Designing a nanobody against a bacterial ACT domain-containing protein

A tryptophan, the only one in the target, stands beside a stretch of β-strands at the site the starting nanobody occupies on this bacterial ACT domain-containing protein. All structures and binding effects described here come from model predictions, and experiments might show otherwise.

Target sequence: MIAEPAAKPRTIVVRYEHAIDALDRVASILRRQRVRAEAFTAVASHDRATVQATIMFDSTDKTAARIVALLGRQVGVLAVEDWTSQTEDEADNGDDDSRL

Starting nanobody: EVQLVESGGGLVQPGGSLRLSCAASGGTSIFDVWGWFRQAPGKEREFVAAIMVLGGPTAYADSVKGRFTISADNSKNTAYLQMNSLKPEDTAVYYCAKRDFGPYDDWGQGTLVTVSS

Predicted structure:
């Protein structure tokens, strides 16, 4: 029996245009991927034109990558960054988050 | 144009601590990301830590996790790097950098940290 990939904590930052339906569009992606947000924090810019949201959820690598891709294709999404930290119990040190 | 000035570097013994500061002048975005990078002699510059302000996340290179802590004080337009349990391999020039959701375009001149007996 092949062990299923373990879900682990993810931290994704999304910057999007402050449209009335923008939050719903972002949340719908999580729902359709059957992922529960453990935290969702949003801050509007001074001119209220954009929002920066930090979203925390548990998922496999595959689901996280799909959520990032889907977010990046949403109308009004300006940027998506993956800020997921690696834990000490992960021996994979091939990437040091140099893109951050 | 944003100018970044690092301070706090110096000579410290292994196991010691140092706190670096980076003060920015100019720049007005509230969605800033601060980064610390370092470059040892003969090596390429490497990422050390980053923080996205206003409730955003932090990130650390594996080599410094658990020893270094990045923080920022948005009211002072300043970022900090608390470096504990320093090792000789932490010897480098440390650079502060700043960006929004693009590449790091703003860089300081660097501050030297030497960890030596």
């Amino acid at each position: 029996m092949i062990a299923e990939p373990a879900a682990k904590p993810r931290t994704i930052v999304v910057r999007y245009e402050h449209a009335i339906d923008a939050l719903d569009r972002v949340a719908s992606i999580l729902r359709r991927q059957r992922v529960r947000a453990e935290a969702f924090t949003a801050v509007a810019s001074h001119d209220r034109a954009t929002v920066q949201a930090t979203i925390m959820f548990d998922s496999t690598d595959k689901t996280a990558a799909r959520i990032v891709a889907l977010l990046g294709r949403q109308v009004g999404v300006l940027a998506v960054e993956d800020w997921t930290s690696q834990t000490e119990d992960e021996a994979d040190n091939g990437d040091d988050d140099s893109r951050l | 144009e944003v100018q970044l000035v690092e301070s706090g570097g110096g000579l410290v013994q292994p196991g010691g601590s140092l706190r670096l500061s980076c003060a920015a002048s100019g720049g007005t975005s509230i969605f800033d990301v601060w980064g610390w990078f370092r470059q040892a002699p003969g090596k390429e510059r490497e990422f050390v830590a980053a923080i996205m302000v206003l409730g955003g996340p932090t990130a650390y290179a594996d080599s410094v996790k658990g020893r270094f802590t990045i923080s920022a004080d948005n009211s002072k337009n300043t970022a900090y790097l608390q470096m504990n349990s320093l090792k000789p391999e932490d010897t480098a020039v440390y650079y502060c950098a700043k960006r929004d959701f693009g590449p790091y375009d703003d860089w300081g001149q660097g501050t030297l940290v030497t960890v030596s007996s």

Residues are numbered sequentially along each chain, without an antibody numbering scheme. At the start, the binder's Val33, Ala50, Met52, Pro57 and Ala59 surround that tryptophan, Trp83. Binder Phe31 and Phe101 lie against the target's strands, and binder Arg99 forms a salt bridge with target Glu81. Each mutant is made from the best design so far and compared with it.

Mutant 1. Met52Gln/Arg99Lys is expected to reduce affinity. In the starting design, Met52 in CDR2 packs against target Val13, Gln52 and Trp83, while Arg99 in CDR3 pairs with target Glu81 and touches Leu100. The mutant has no reliable pose, so its contacts are unknown, and the loss cannot be assigned to either edit.

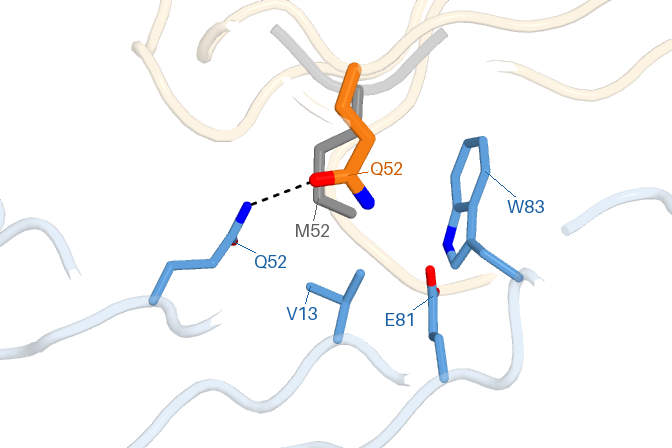
Met52Gln near target Val13, Gln52, Glu81 and Trp83, with the old side chain in gray, the new one in orange and target residues in blue. Throughout, dashed lines are the polar contacts of just the one model drawn; some don't hold up in repeat predictions, and the text doesn't count them.

Mutant 2. For Arg99Lys/Pro103Glu, predicted affinity falls. Lysine keeps the charge that Arg99 offers target Glu81 but changes its shape. Pro103, also in CDR3, has no lasting target contact, though replacing it could loosen the loop. No convincing pose emerges to test either idea, and the starting design stays.

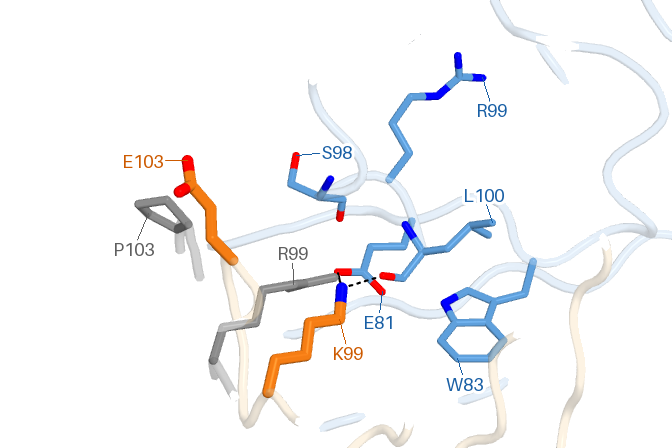
Arg99Lys/Pro103Glu, shown with target Glu81, Trp83, Arg99 and Leu100.

Mutant 3. Phe31Tyr/Pro57Leu is predicted to stabilize the complex and becomes the best design so far. In CDR1, Tyr31 still packs against target Arg15 and Gln52, but now hydrogen-bonds to the backbone of Val43 and Ser45, where phenylalanine only packed. In CDR2, Leu57 keeps target Thr11 and Trp83 and trades Val13 for Thr54. The pose shifts: binder Asp100 gains a salt bridge with target Arg15, Phe101 reaches target Val80, and Met52 leaves target Gln52. Either edit, or both, could account for the gain.

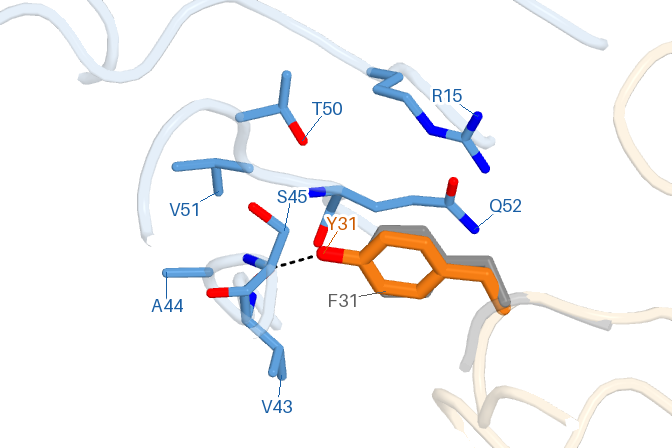
Phe31Tyr near target Arg15, Val43, Ser45 and Gln52, with the old binder laid onto the new pose.

Mutant 4. Met52Gln alone is expected to reduce affinity sharply. Methionine lies against target Val13 and Trp83, and with glutamine the binder finds no dependable pose. The two side chains are similar in length, so the likely problem is polarity: an amide gives up hydrogen bonds to water, and this largely nonpolar spot offers little in return.

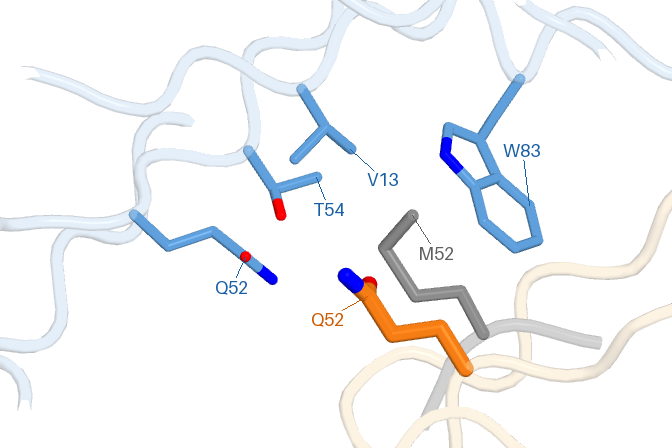
Met52Gln beside target Val13, Gln52, Thr54 and Trp83.

Mutant 5. With Arg99Lys by itself, the predicted effect is strongly negative. Arginine forms the salt bridge with target Glu81, whereas the lysine mutant cannot be placed with confidence. Positive charge alone seems insufficient. Arginine's flat guanidinium group can meet both oxygens of a carboxylate, which may hold CDR3 more precisely.

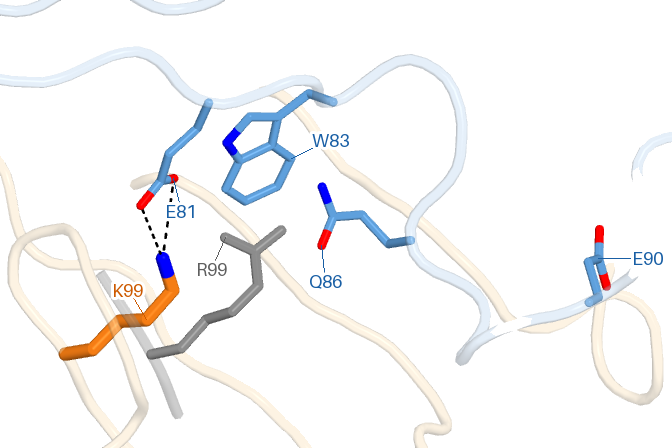
Arg99Lys with target Glu81, Trp83, Gln86 and Glu90.

Mutant 6. Leu57Pro/Arg99Lys is predicted to destabilize the complex greatly. Pro57 retains leucine's contacts with target Thr11, Thr54 and Trp83 and adds Val13, and here Lys99 does pair with Glu81. However, the pose moves. Despite some new contacts, binder Phe47, Leu54 and Ala59 lose target Glu90, Val43 and Thr87, respectively. Lysine can therefore make the bridge, yet that does not rescue the design, and proline's share of the loss is unclear.

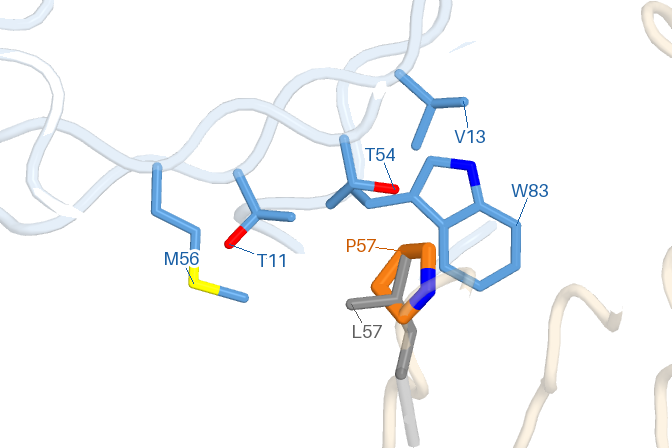
Leu57Pro among target Thr11, Val13, Thr54, Met56 and Trp83.

Mutant 7. Predicted affinity falls steeply with Ala50Trp. This CDR2 alanine only grazes target Trp83, which might suggest room for a larger group. Yet the mutant yields no trustworthy pose. A plausible reading is that the small side chain leaves space for the target's tryptophan, and a second indole crowds it.

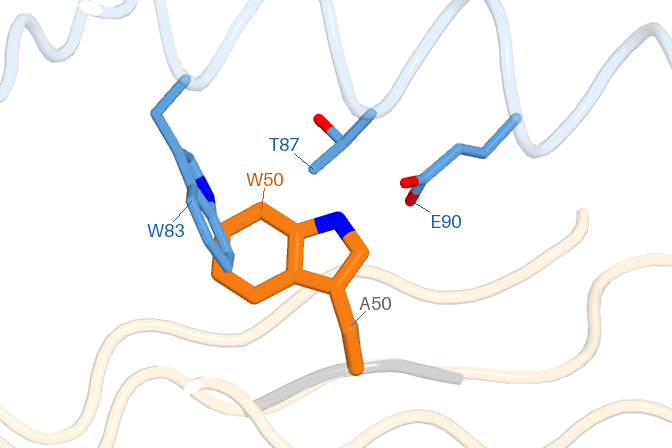
Ala50Trp laid onto the earlier design's pose, near target Trp83, Thr87 and Glu90.

Mutant 8. Phe101Arg/Tyr104Arg has a large negative predicted effect. Both positions are in CDR3: Phe101 spreads over target Val13, Val14, Arg15, Gln52, Ala79, Val80 and Glu81, while Tyr104 merely brushes Glu90. The mutant's placement is too uncertain to read. Swapping a well-packed ring for a positive charge beside target Arg15 is the likelier cause, but the edits are not separated.

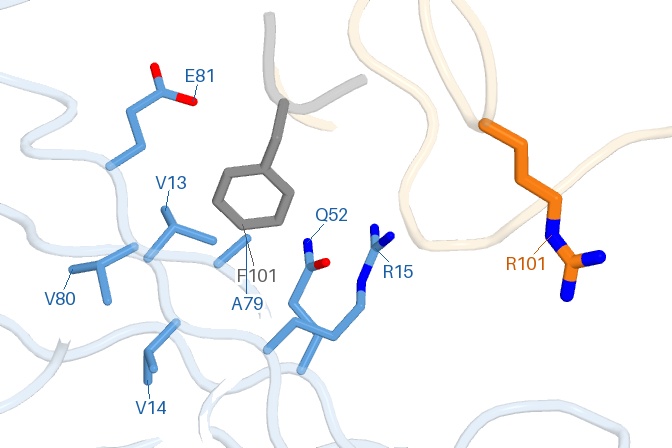
Phe101Arg laid onto the earlier design's pose, near target Val13, Arg15, Ala79 and Glu81.

Mutant 9. Val53Leu is expected to enhance affinity and is carried forward. Neither valine nor leucine at this CDR2 position makes a persistent target contact, so direct packing does not explain the result. Binder Tyr31 gains a hydrogen bond to the backbone of target Ala44, hinting at an indirect effect on the neighboring loop.

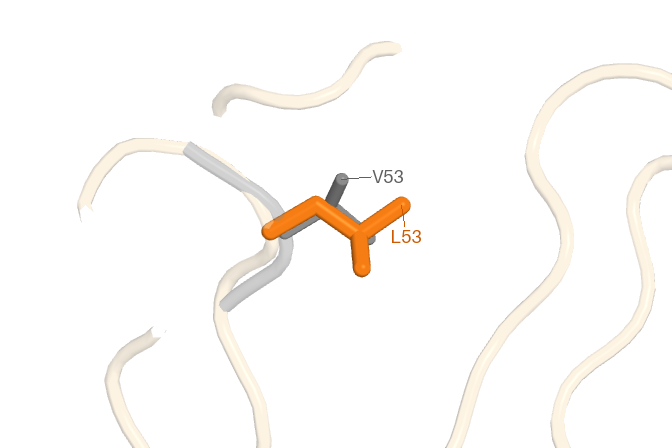
Val53Leu, with no target residue close enough to be drawn.

Mutant 10. Met52Gln, now alongside Leu53, again lowers predicted affinity sharply. Glutamine keeps methionine's contact with target Trp83 but loses Val13. As the pose shifts, binder Ala50 and Ala59 settle against Trp83, while CDR1 gives ground: Ile30 leaves target Val43, and Tyr31 loses target Gln52 and its hydrogen bond to Ser45. Methionine may help position the binder by touching strand and tryptophan together.

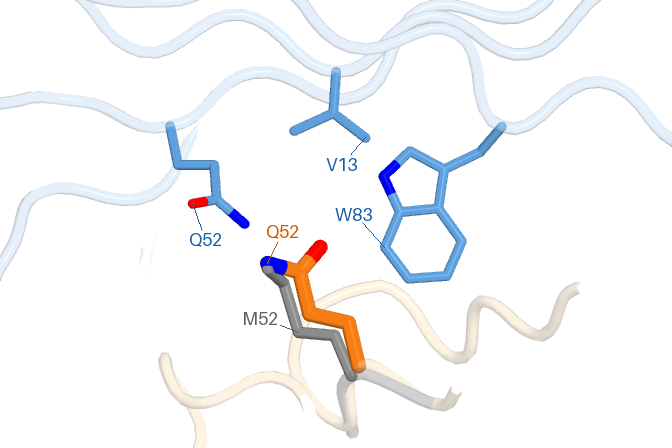
Met52Gln near target Val13, Gln52 and Trp83, with the old binder laid onto the new pose.

Mutant 11. Met52Gln/Arg99Lys is predicted to destabilize the current complex severely. It alters both the packing against target Val13 and Trp83 and the partner of Glu81, and no credible pose results. This agrees with the cost of each edit alone.

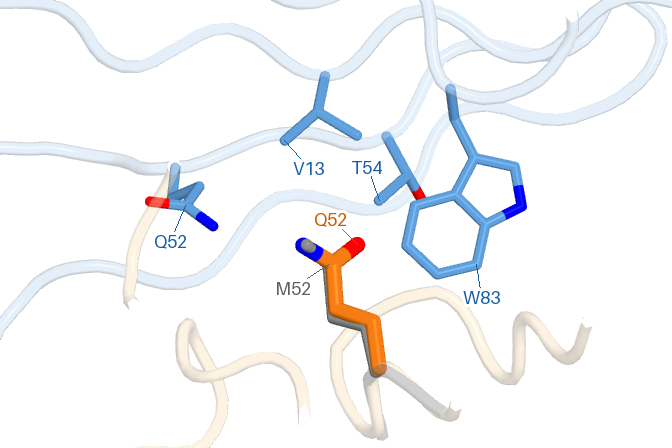
Met52Gln laid onto the earlier design's pose, beside target Val13, Gln52, Thr54 and Trp83.

Mutant 12. For Met52Gln/Leu57Pro, predicted affinity drops a long way. Met52 and Leu57 flank target Trp83 and also reach Val13, Thr11 and Thr54 between them; the mutant has no settled pose. Since Met52Gln is so costly by itself, this says little about proline.

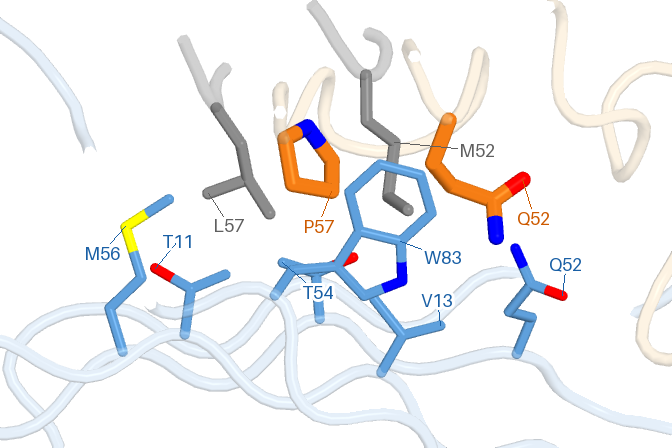
Leu57Pro and Met52Gln with target Thr11, Val13, Thr54 and Trp83.

Mutant 13. Tyr31Phe/Leu54Pro is expected to reduce affinity. Without the hydroxyl, residue 31 loses its hydrogen bonds to the backbone of target Val43, Ala44 and Ser45, and packs against Arg15, Ser45 and Gln52. In CDR2, Leu54 covers target Thr41, Val43, Gln52 and Thr54, but proline keeps only Val43. The pose also shifts, moving binder Ile30 from target Val43 to Ser45 and pulling Phe101 off Val14. Either the lost bonds or the thinner packing could contribute.

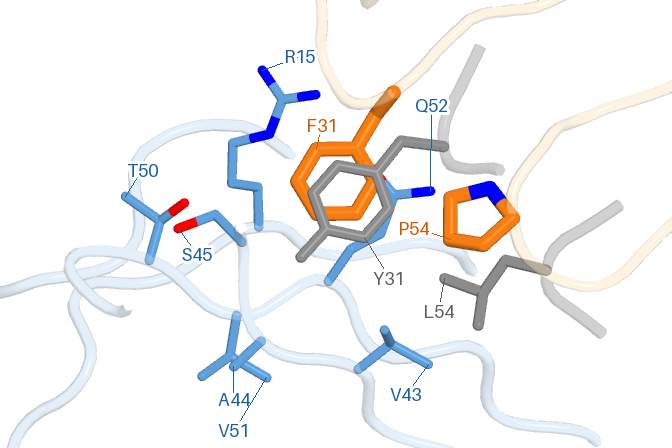
Tyr31Phe/Leu54Pro near target Arg15, Val43, Ala44, Ser45 and Gln52.

Mutant 14. The predicted effect of Tyr31Phe/Asp105Lys is positive, making this the best design so far. Phe31 again gives up the backbone hydrogen bonds, but packs against target Val43, Ala44, Ser45 and Gln52. Position 105 in CDR3 has no regular target contact as either aspartate or lysine, though a positive charge might suit the target's acidic tail at a distance. Neither edit can be credited alone. Still, the hydroxyl appears dispensable, which turns suspicion toward Leu54Pro in mutant 13.

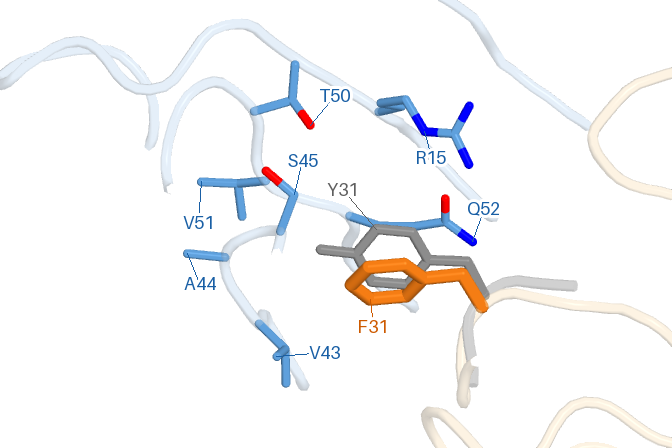
Tyr31Phe beside target Arg15, Val43, Ala44, Ser45 and Gln52.

Mutant 15. Arg99Asn/Gly102His is expected to reduce affinity markedly. Asparagine is short and neutral, so it cannot reproduce the salt bridge to target Glu81. Histidine adds bulk to CDR3 where glycine only skims target Gln86. Both could hurt, and without a well-defined pose their effects cannot be untangled.

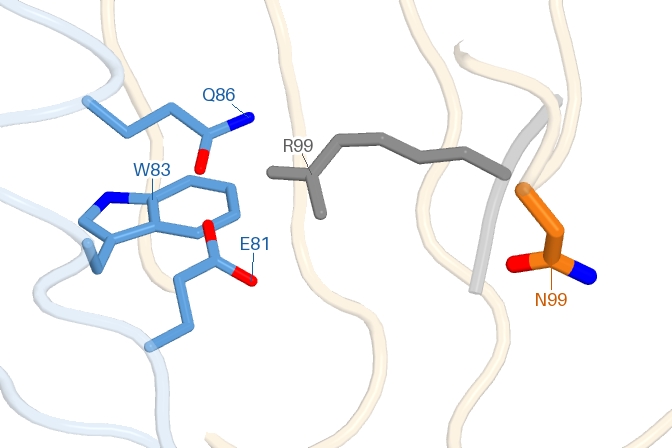
Arg99Asn laid onto the earlier design's pose, with target Glu81, Trp83 and Gln86.

Mutant 16. With Phe101Leu, predicted affinity falls heavily. Leucine keeps target Arg15, Ala79 and Glu81 but loses Val13, Val14, Gln52 and Val80. The pose shifts, and binder Ile30, Phe47 and Leu54 part from target Val43, Glu90 and Thr41, respectively. Being hydrophobic is apparently not enough here; the broad, flat ring probably matters.

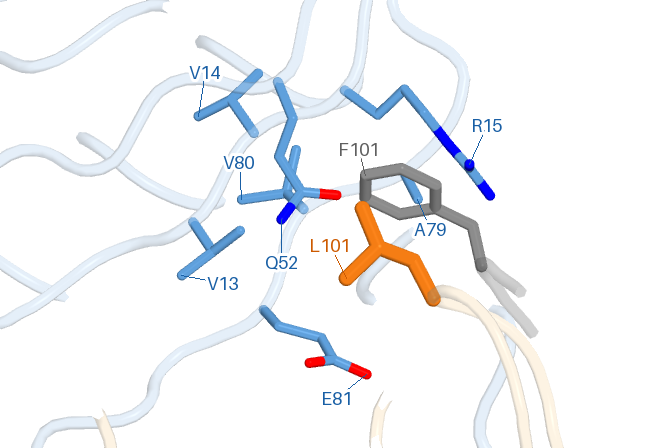
Phe101Leu among target Val13, Val14, Arg15, Gln52, Ala79, Val80 and Glu81.

The best design overall is mutant 14, which carries Val53Leu/Pro57Leu/Asp105Lys relative to the start, with position 31 back to phenylalanine. Its predicted affinity is far higher than the starting design's, although confidence in the modelled interface is moderate.

Final nanobody: EVQLVESGGGLVQPGGSLRLSCAASGGTSIFDVWGWFRQAPGKEREFVAAIMLLGGLTAYADSVKGRFTISADNSKNTAYLQMNSLKPEDTAVYYCAKRDFGPYKDWGQGTLVTVSS

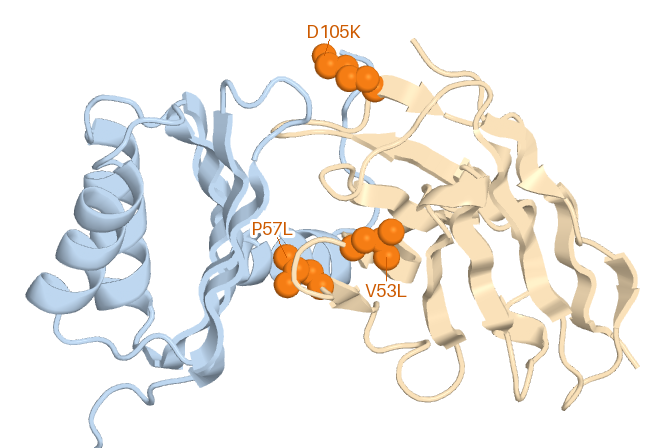
The whole final complex, with the target in pale blue, the binder in pale orange and side chains that differ from the start as orange spheres.

On this target, the predictions favor nonpolar packing across the strands and around Trp83, supported by salt bridges. The clearest binder preferences are Phe101 over target Val13, Arg15 and their neighbors, Met52 between target Val13 and Trp83, and Arg99 opposite target Glu81. A small residue suits binder position 50, and either phenylalanine or tyrosine can serve at 31, against target Val43 to Ser45. Leucines at binder positions 54 and 57 extend the packing, and binder Asp100 pairs with target Arg15, though none of these is tested alone. Leu53 is favored without a steady contact of its own.

The predictions argue against a polar amide at binder position 52, a bulky ring at 50, the loss of the ring at 101 and any tested replacement of Arg99, even lysine. Proline at 54 is suspect as well. Binder Asp62 remains close to the like-charged target Asp92, a possible repulsion that no mutant explores.